# A nanobody against an aromatic face of U-scoloptoxin(16)-Cw1a

A phenylalanine on a β-strand marks one face of U-scoloptoxin(16)-Cw1a, from the centipede Cormocephalus westwoodi. It shares this site with other aromatic side chains, an arginine, and a short helical stretch bearing a proline and an aspartate. A 119-residue nanobody was varied against this target. Every structure and binding effect described here was predicted by computation, and none was measured.

Target sequence: EELATKHKHVEHCLGSDGEGHPLNEFWYDDGMCQRFYCFRDDEGIIYEQITNCPIAIAEGDCKINPGTAGSYPDCCPTVICPDSPKAF

Starting binder sequence: EVQLLESGGGEVQPGGSLRLSCAASGFTFGFYVMSWYRQAPGKQREWVSHILESGNTYYAESVKGRFTISRDNAKNTLYLQMSSLRAEDTAVYYCARMGPGPGRGPDVWGQGTLVTVKP

Residues are numbered sequentially along each chain, not by an antibody scheme. Each design was compared with its parent sequence, the best one at that point.

## CDR1 and CDR3 beside the target's helical stretch

Introduced into the starting binder, F31I/G99R/P100G was a predicted improvement for binding and became the parent sequence. The starting binder could not be placed reliably on the target. In the variant, Ile31 in CDR1 rested against target Pro73, while Arg99 in CDR3 formed a salt bridge with target Asp74. Gly100 only grazed target Tyr28, Ser71 and Tyr72. Charge pairing and a loop freed from proline's rigidity may both have helped, but no swap was tested alone.

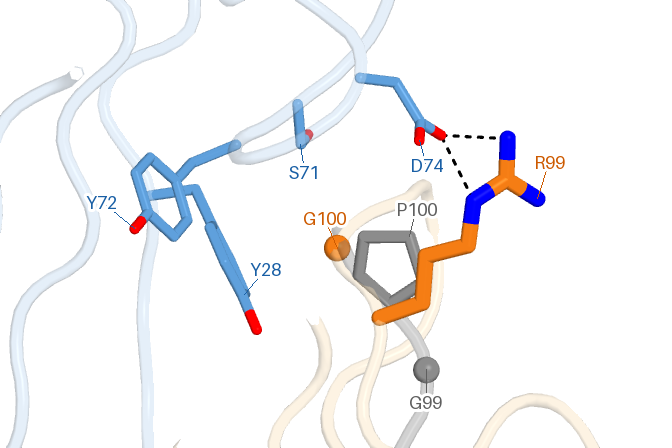
G99R and P100G near target Tyr28, Ser71, Tyr72 and Asp74, with old side chains gray, new ones orange and target residues blue. Throughout, dashed lines are the polar contacts of just the one model drawn; some don't hold up in repeat predictions, and the text doesn't count them.

In simulations of the complex, the I31F/V33I/G100P variant bound far less favorably than the parent sequence. It had no dependable binding position, whereas the parent had set Ile31 against target Pro73 and Val33 against target Phe26. Arg99 was still present, so it was apparently unable to anchor the binder once CDR1 was bulkier and the proline restored.

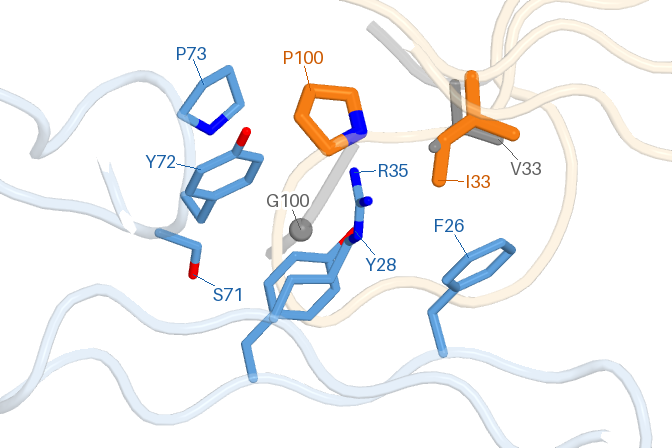
V33I and G100P near target Phe26, Tyr28, Arg35 and Ser71 to Pro73.

## The target's aromatic strands and their margin

The L52F/M98I variant was predicted to be a stronger binder than the parent sequence and replaced it. Leu52 in CDR2 had touched only target Phe26, while Phe52 also reached target Arg35 and Tyr37. A flat ring can lie against both aromatic and arginine side chains, which may explain the gain. Ile98 kept methionine's contact with target Phe26 and may also have contributed. A hydrogen bond from binder Arg104 to target His21 was lost.

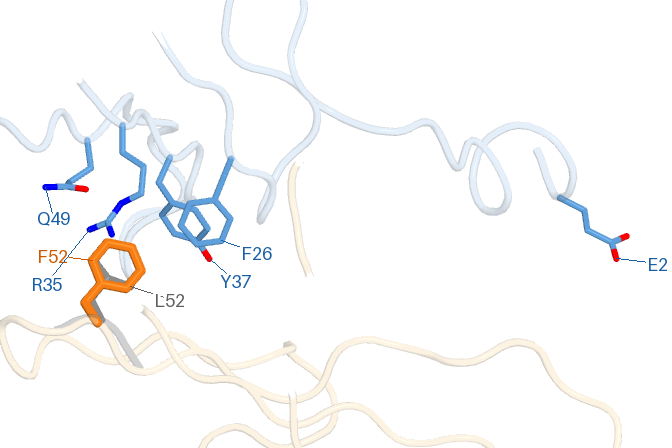
L52F among target Glu2, Phe26, Arg35, Tyr37 and Gln49.

Set against the parent sequence, I31V/G101L/R104L bound more weakly in the prediction. The binder sat differently, and the shorter Val31 lost isoleucine's contact with target Pro73. Gly101 had hydrogen-bonded through its backbone to target Ser71, but Leu101 bonded to the backbone of target Asn24. Leu104, like the arginine before it, made only glancing contact. The altered placement obscured which swap was responsible.

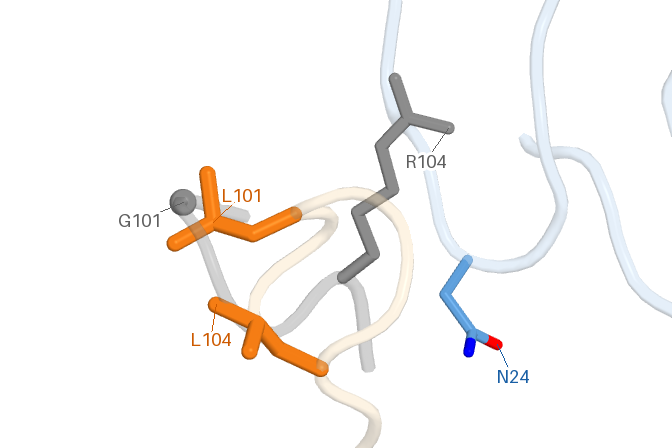
G101L and R104L near target Asn24, with the parent superimposed on the variant.

The swaps F52S/G100V/G101N were a large computed setback for binding. No reliable complex emerged. Serine removed the ring that had covered target Phe26, Arg35 and Tyr37, and the other swaps added side chains to two CDR3 glycines near target Ser71. Lost packing, a more restricted loop, or both could account for the result.

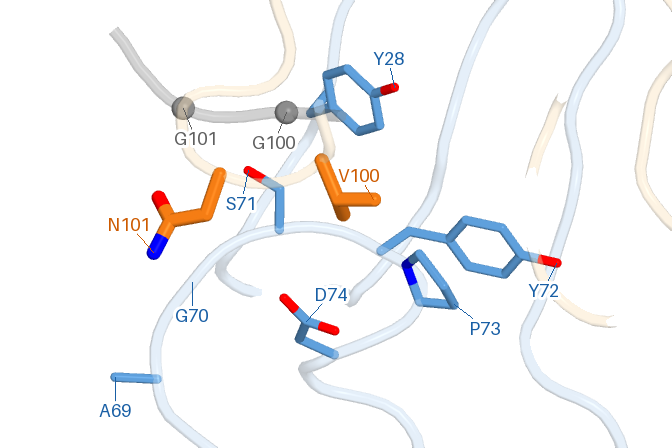
G100V and G101N beside target Tyr28 and Ala69 to Asp74.

In the simulated complex, E53D/Y58F/I98Y bound far less favorably than the parent sequence. Yet Asp53 kept the salt bridge to target Arg35 and the hydrogen bond to target Tyr72, Phe58 still lay against target Tyr37 and Phe39, and Tyr98 still met target Phe26. Binder Gly101 lost its bond to target Ser71, while new contacts included a salt bridge from binder Lys64 to target Asp42. These contacts did not explain so large a decline.

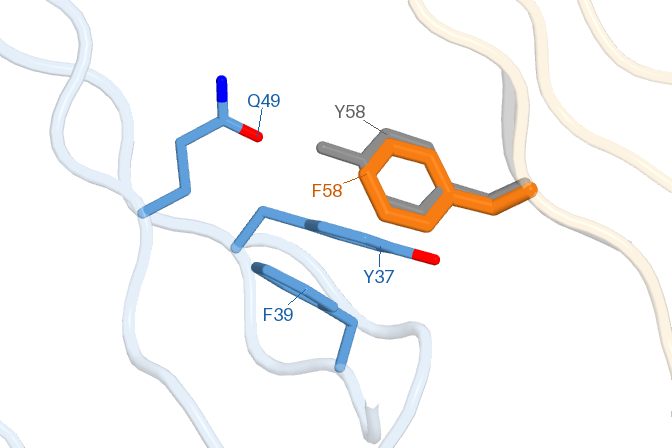
Y58F beside target Tyr37, Phe39 and Gln49.

## The CDR3 loop and the CDR2 face

The G101R/G103S variant was about the same as the parent sequence in predicted binding and was not carried forward. Arg101 traded glycine's backbone bond to target Ser71 for a salt bridge with target Asp30 and contact with target Gly70. Binder position 103 had no lasting contact before or after, and binder Arg104 gained a hydrogen bond to the backbone of target Tyr28. The added polar contacts brought no evident net benefit.

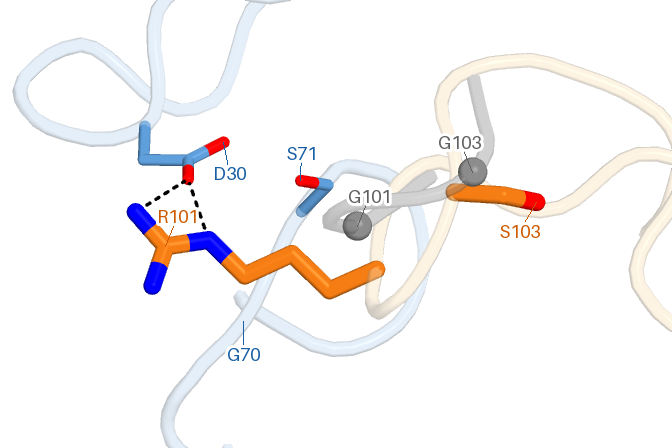
G101R and G103S with target Asp30, Gly70 and Ser71.

Compared with the parent sequence, G101R/P102G was expected to bind about equally, and the parent was kept. This time Arg101 merely brushed target Ser71, suggesting that its earlier salt bridge was not a stable feature. Neither proline nor glycine at binder position 102 held the target. Binder Gly100 took over the backbone bond to target Ser71, and binder Phe52 and Tyr58 both reached target Gln49.

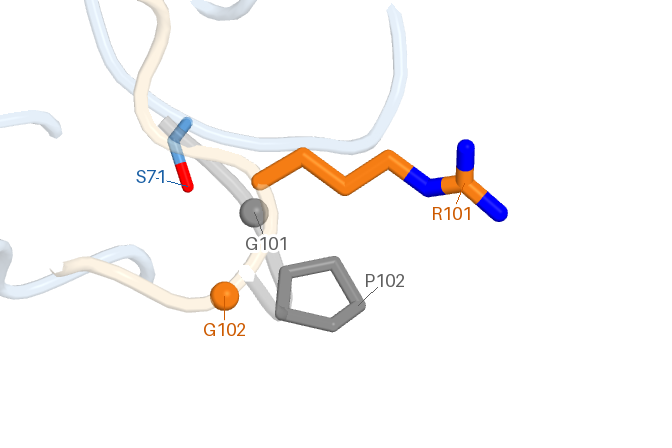
G101R and P102G with target Ser71.

Introduced into the parent sequence, H50N/Y58M/G100Y was a major predicted setback. The binder no longer had a credible placement. His50 had hydrogen-bonded to the backbone of target Asn24 and lain against target Phe26 and Tyr37, while Tyr58 had covered target Tyr37 and Phe39. Removing both rings probably weakened this aromatic packing, and tyrosine may have been too large in place of Gly100.

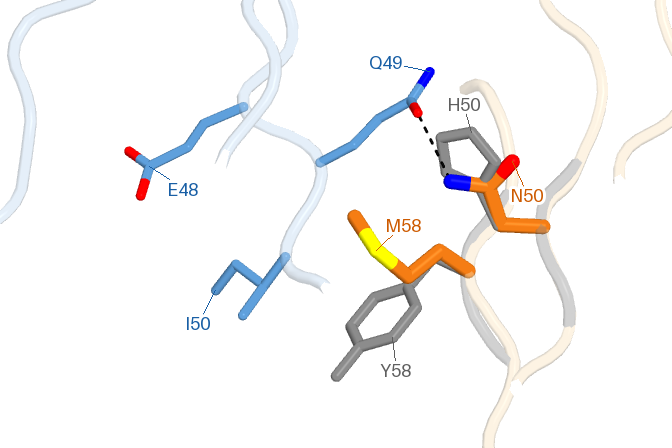
H50N and Y58M with target Glu48, Gln49 and Ile50, the parent overlaid on the variant.

In simulations, G101R/P106A bound about as favorably as the parent sequence, which stayed in place. Arg101 gave up the bond to target Ser71 and skimmed target Phe26 and Tyr28, while binder position 106 remained without a steady partner. Binder Thr28, Lys64 and Gly103 gained contacts with target Phe88, Asp42 and Phe26, respectively. Arg101 had now found different neighbors in each design, as might be expected at a permissive edge of the interface.

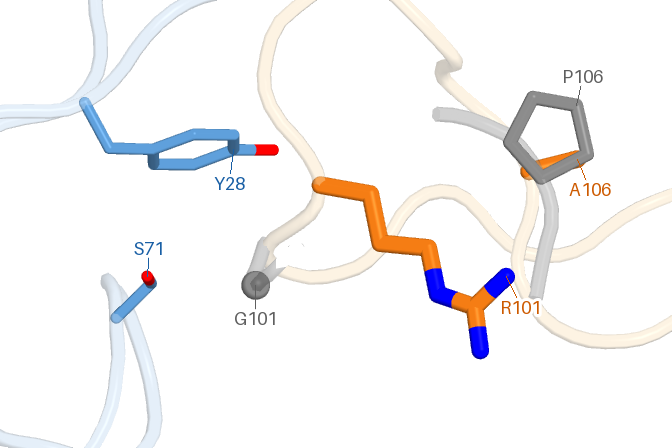
G101R and P106A with target Tyr28 and Ser71.

The V33W/F52Y/Y58V variant was modelled as a much weaker binder than the parent sequence. Its position on the target was unresolved. Val33 and Phe52 had both pressed against target Phe26, so a bulky tryptophan and an added hydroxyl may have crowded that region. Val58 also lacked the ring that had spanned target Tyr37 and Phe39.

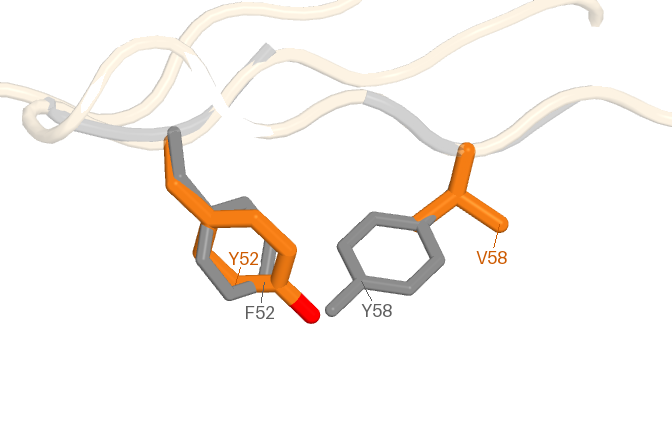
F52Y and Y58V with the parent overlaid on the variant and no target residue near enough to draw.

## Target Pro73 and the charged pairs

Relative to the parent sequence, I31F/G100V was computed to bind far more weakly. Phe31 left target Pro73 for target Phe88. Where glycine had made little contact, Val100 met target Tyr28, Arg35, Tyr72 and Pro73 and formed a backbone hydrogen bond to that Tyr28. However, binder Tyr32 lost its hold on target Pro73 and Asp74, and binder His50 lost its bond to target Asn24. The new contacts may have come at the cost of displacing CDR1.

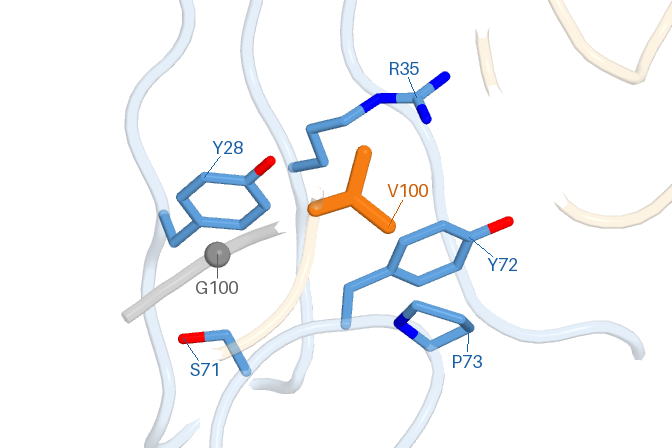
G100V among target Tyr28, Arg35, Ser71, Tyr72 and Pro73.

The swaps E53W/R99K/R104F were a severe setback for predicted binding. No trustworthy arrangement was found. Tryptophan removed the negative charge with which Glu53 had paired with target Arg35, a plausible cause. Lys99 kept a positive charge for target Asp74 but lacked arginine's broad hydrogen-bonding group. Arg104 had only lightly touched target His21, Phe26 and Trp27.

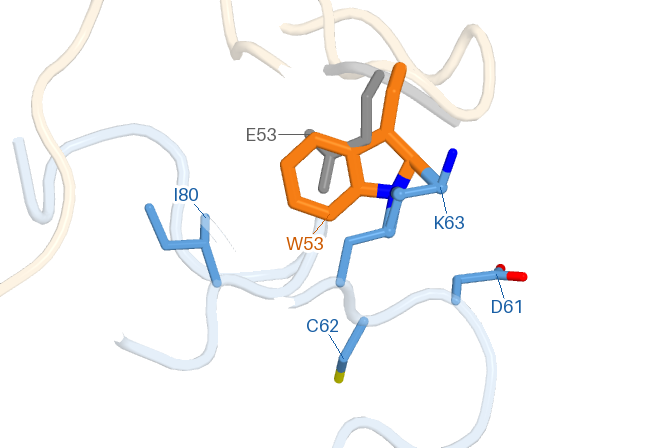
E53W with target Asp61, Cys62, Lys63 and Ile80, the parent superimposed on the variant.

In the modelled complex, I31M/G101P bound less favorably than the parent sequence. Met31 preserved the contact with target Pro73. Pro101 leaned on target Tyr28 in place of glycine's bond to target Ser71. Binder His50 lost its bond to target Asn24, although binder Lys64 paired with target Asp42. Proline's constrained backbone may have suited CDR3 poorly, but its effect was not separated from methionine's.

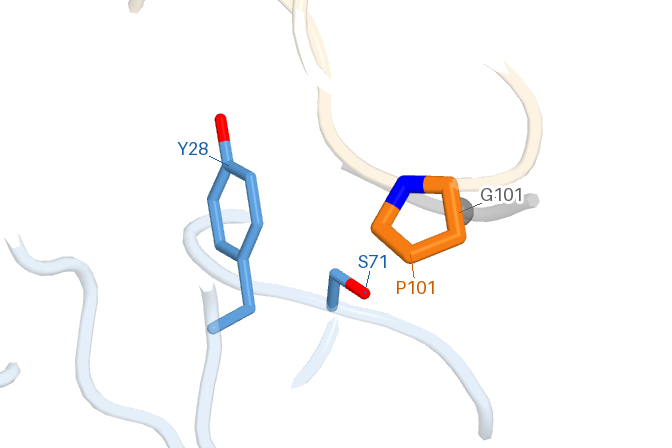
G101P beside target Tyr28 and Ser71.

The I31R/I98T variant was essentially no different from the parent sequence in predicted binding and was not adopted. Arg31 still lay against target Pro73 and added a hydrogen bond to its backbone, while Thr98 stayed on target Phe26. Arginine's long hydrocarbon stem may have stood in for isoleucine. Binder Arg104 gained a salt bridge with target Glu25, and binder Gly101 lost its bond to target Ser71.

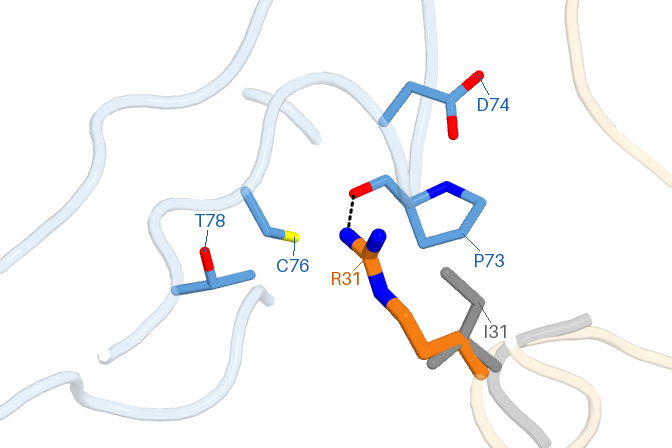
I31R near target Pro73, Asp74, Cys76 and Thr78.

## CDR2 over target Phe26 and Tyr37

Against the parent sequence, H50M/E53M/Y58W was predicted to bind far more weakly. It could not be positioned with confidence. Methionines replaced both the ring lying on target Phe26 and Tyr37 and the carboxylate paired with target Arg35, while tryptophan enlarged the side chain facing target Phe39. Hydrophobic bulk appeared to be a poor substitute for matched shape and charge.

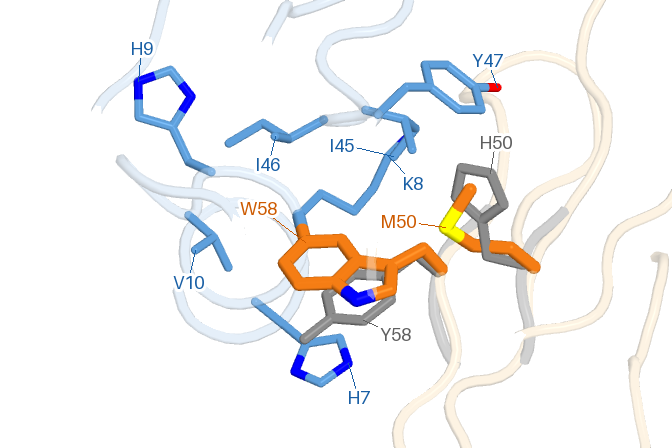
H50M and Y58W with target His7 to Val10 and Ile45 to Tyr47, the parent overlaid on the variant.

Introduced into the binder, H50Y/G101Q was a predicted improvement and became the parent sequence. Tyr50 kept histidine's packing against target Phe26 and Tyr37 without the bond to target Asn24. Gln101 gave up the backbone bond to target Ser71 and only grazed that residue and target Tyr28, so neither bond appeared essential. Binder Phe52 reached target Gln49, and binder Ser54 and Asn56 both hydrogen-bonded to target Glu2. The larger ring may have seated CDR2 better, though neither swap was tested alone.

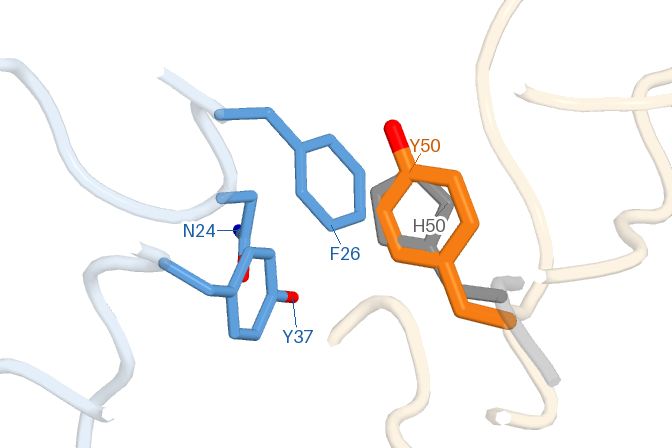
H50Y beside target Asn24, Phe26 and Tyr37.

In simulations, Y32V/Y50S/Q101K bound far less favorably than the parent sequence. No well-defined complex remained. Tyr32 had rested on target Pro73 and hydrogen-bonded to target Asp74, and Tyr50 had covered target Phe26 and Tyr37. Losing these rings seemed a likelier cause than lysine at binder position 101, where arginine had been tolerated.

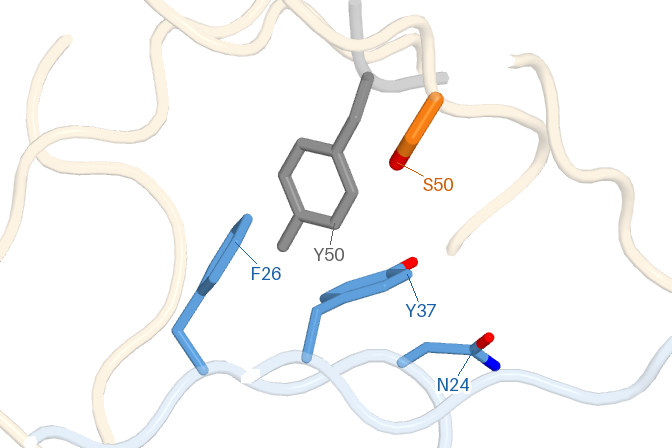
Y50S beside target Asn24, Phe26 and Tyr37.

## The whole interface

The best design carried F31I/H50Y/L52F/M98I/G99R/P100G/G101Q. It was predicted to bind far better than the starting binder, with moderate confidence in the modelled interface.

Final binder sequence: EVQLLESGGGEVQPGGSLRLSCAASGFTFGIYVMSWYRQAPGKQREWVSYIFESGNTYYAESVKGRFTISRDNAKNTLYLQMSSLRAEDTAVYYCARIRGQPGRGPDVWGQGTLVTVKP

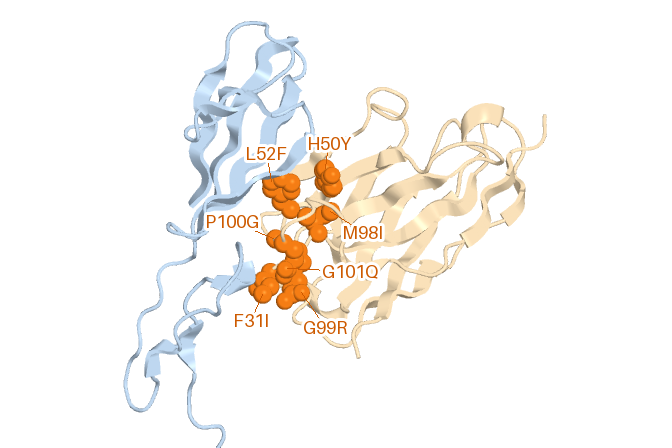
The final complex, with the target pale blue, the binder pale orange and side chains that differ from the start as orange spheres.

The predictions favored a binder that covered target Phe26, Tyr37 and Phe39 with aromatic rings, namely Tyr50, Phe52 and Tyr58, supported by compact side chains at binder positions 33 and 98. They also favored two charge pairs, binder Glu53 with target Arg35 and binder Arg99 with target Asp74. In CDR1, the preferred designs kept Tyr32 and either isoleucine or arginine at position 31 against target Pro73. In CDR3 they kept glycine at position 100, while position 101 accepted glycine, glutamine or arginine.

Because swaps always came in groups, these preferences remain inferences. The predictions argued against removing the binder's interface rings or the charge at position 53, enlarging its residues 33 or 100, or placing phenylalanine at position 31. Additional contacts alone were no guarantee of better predicted binding.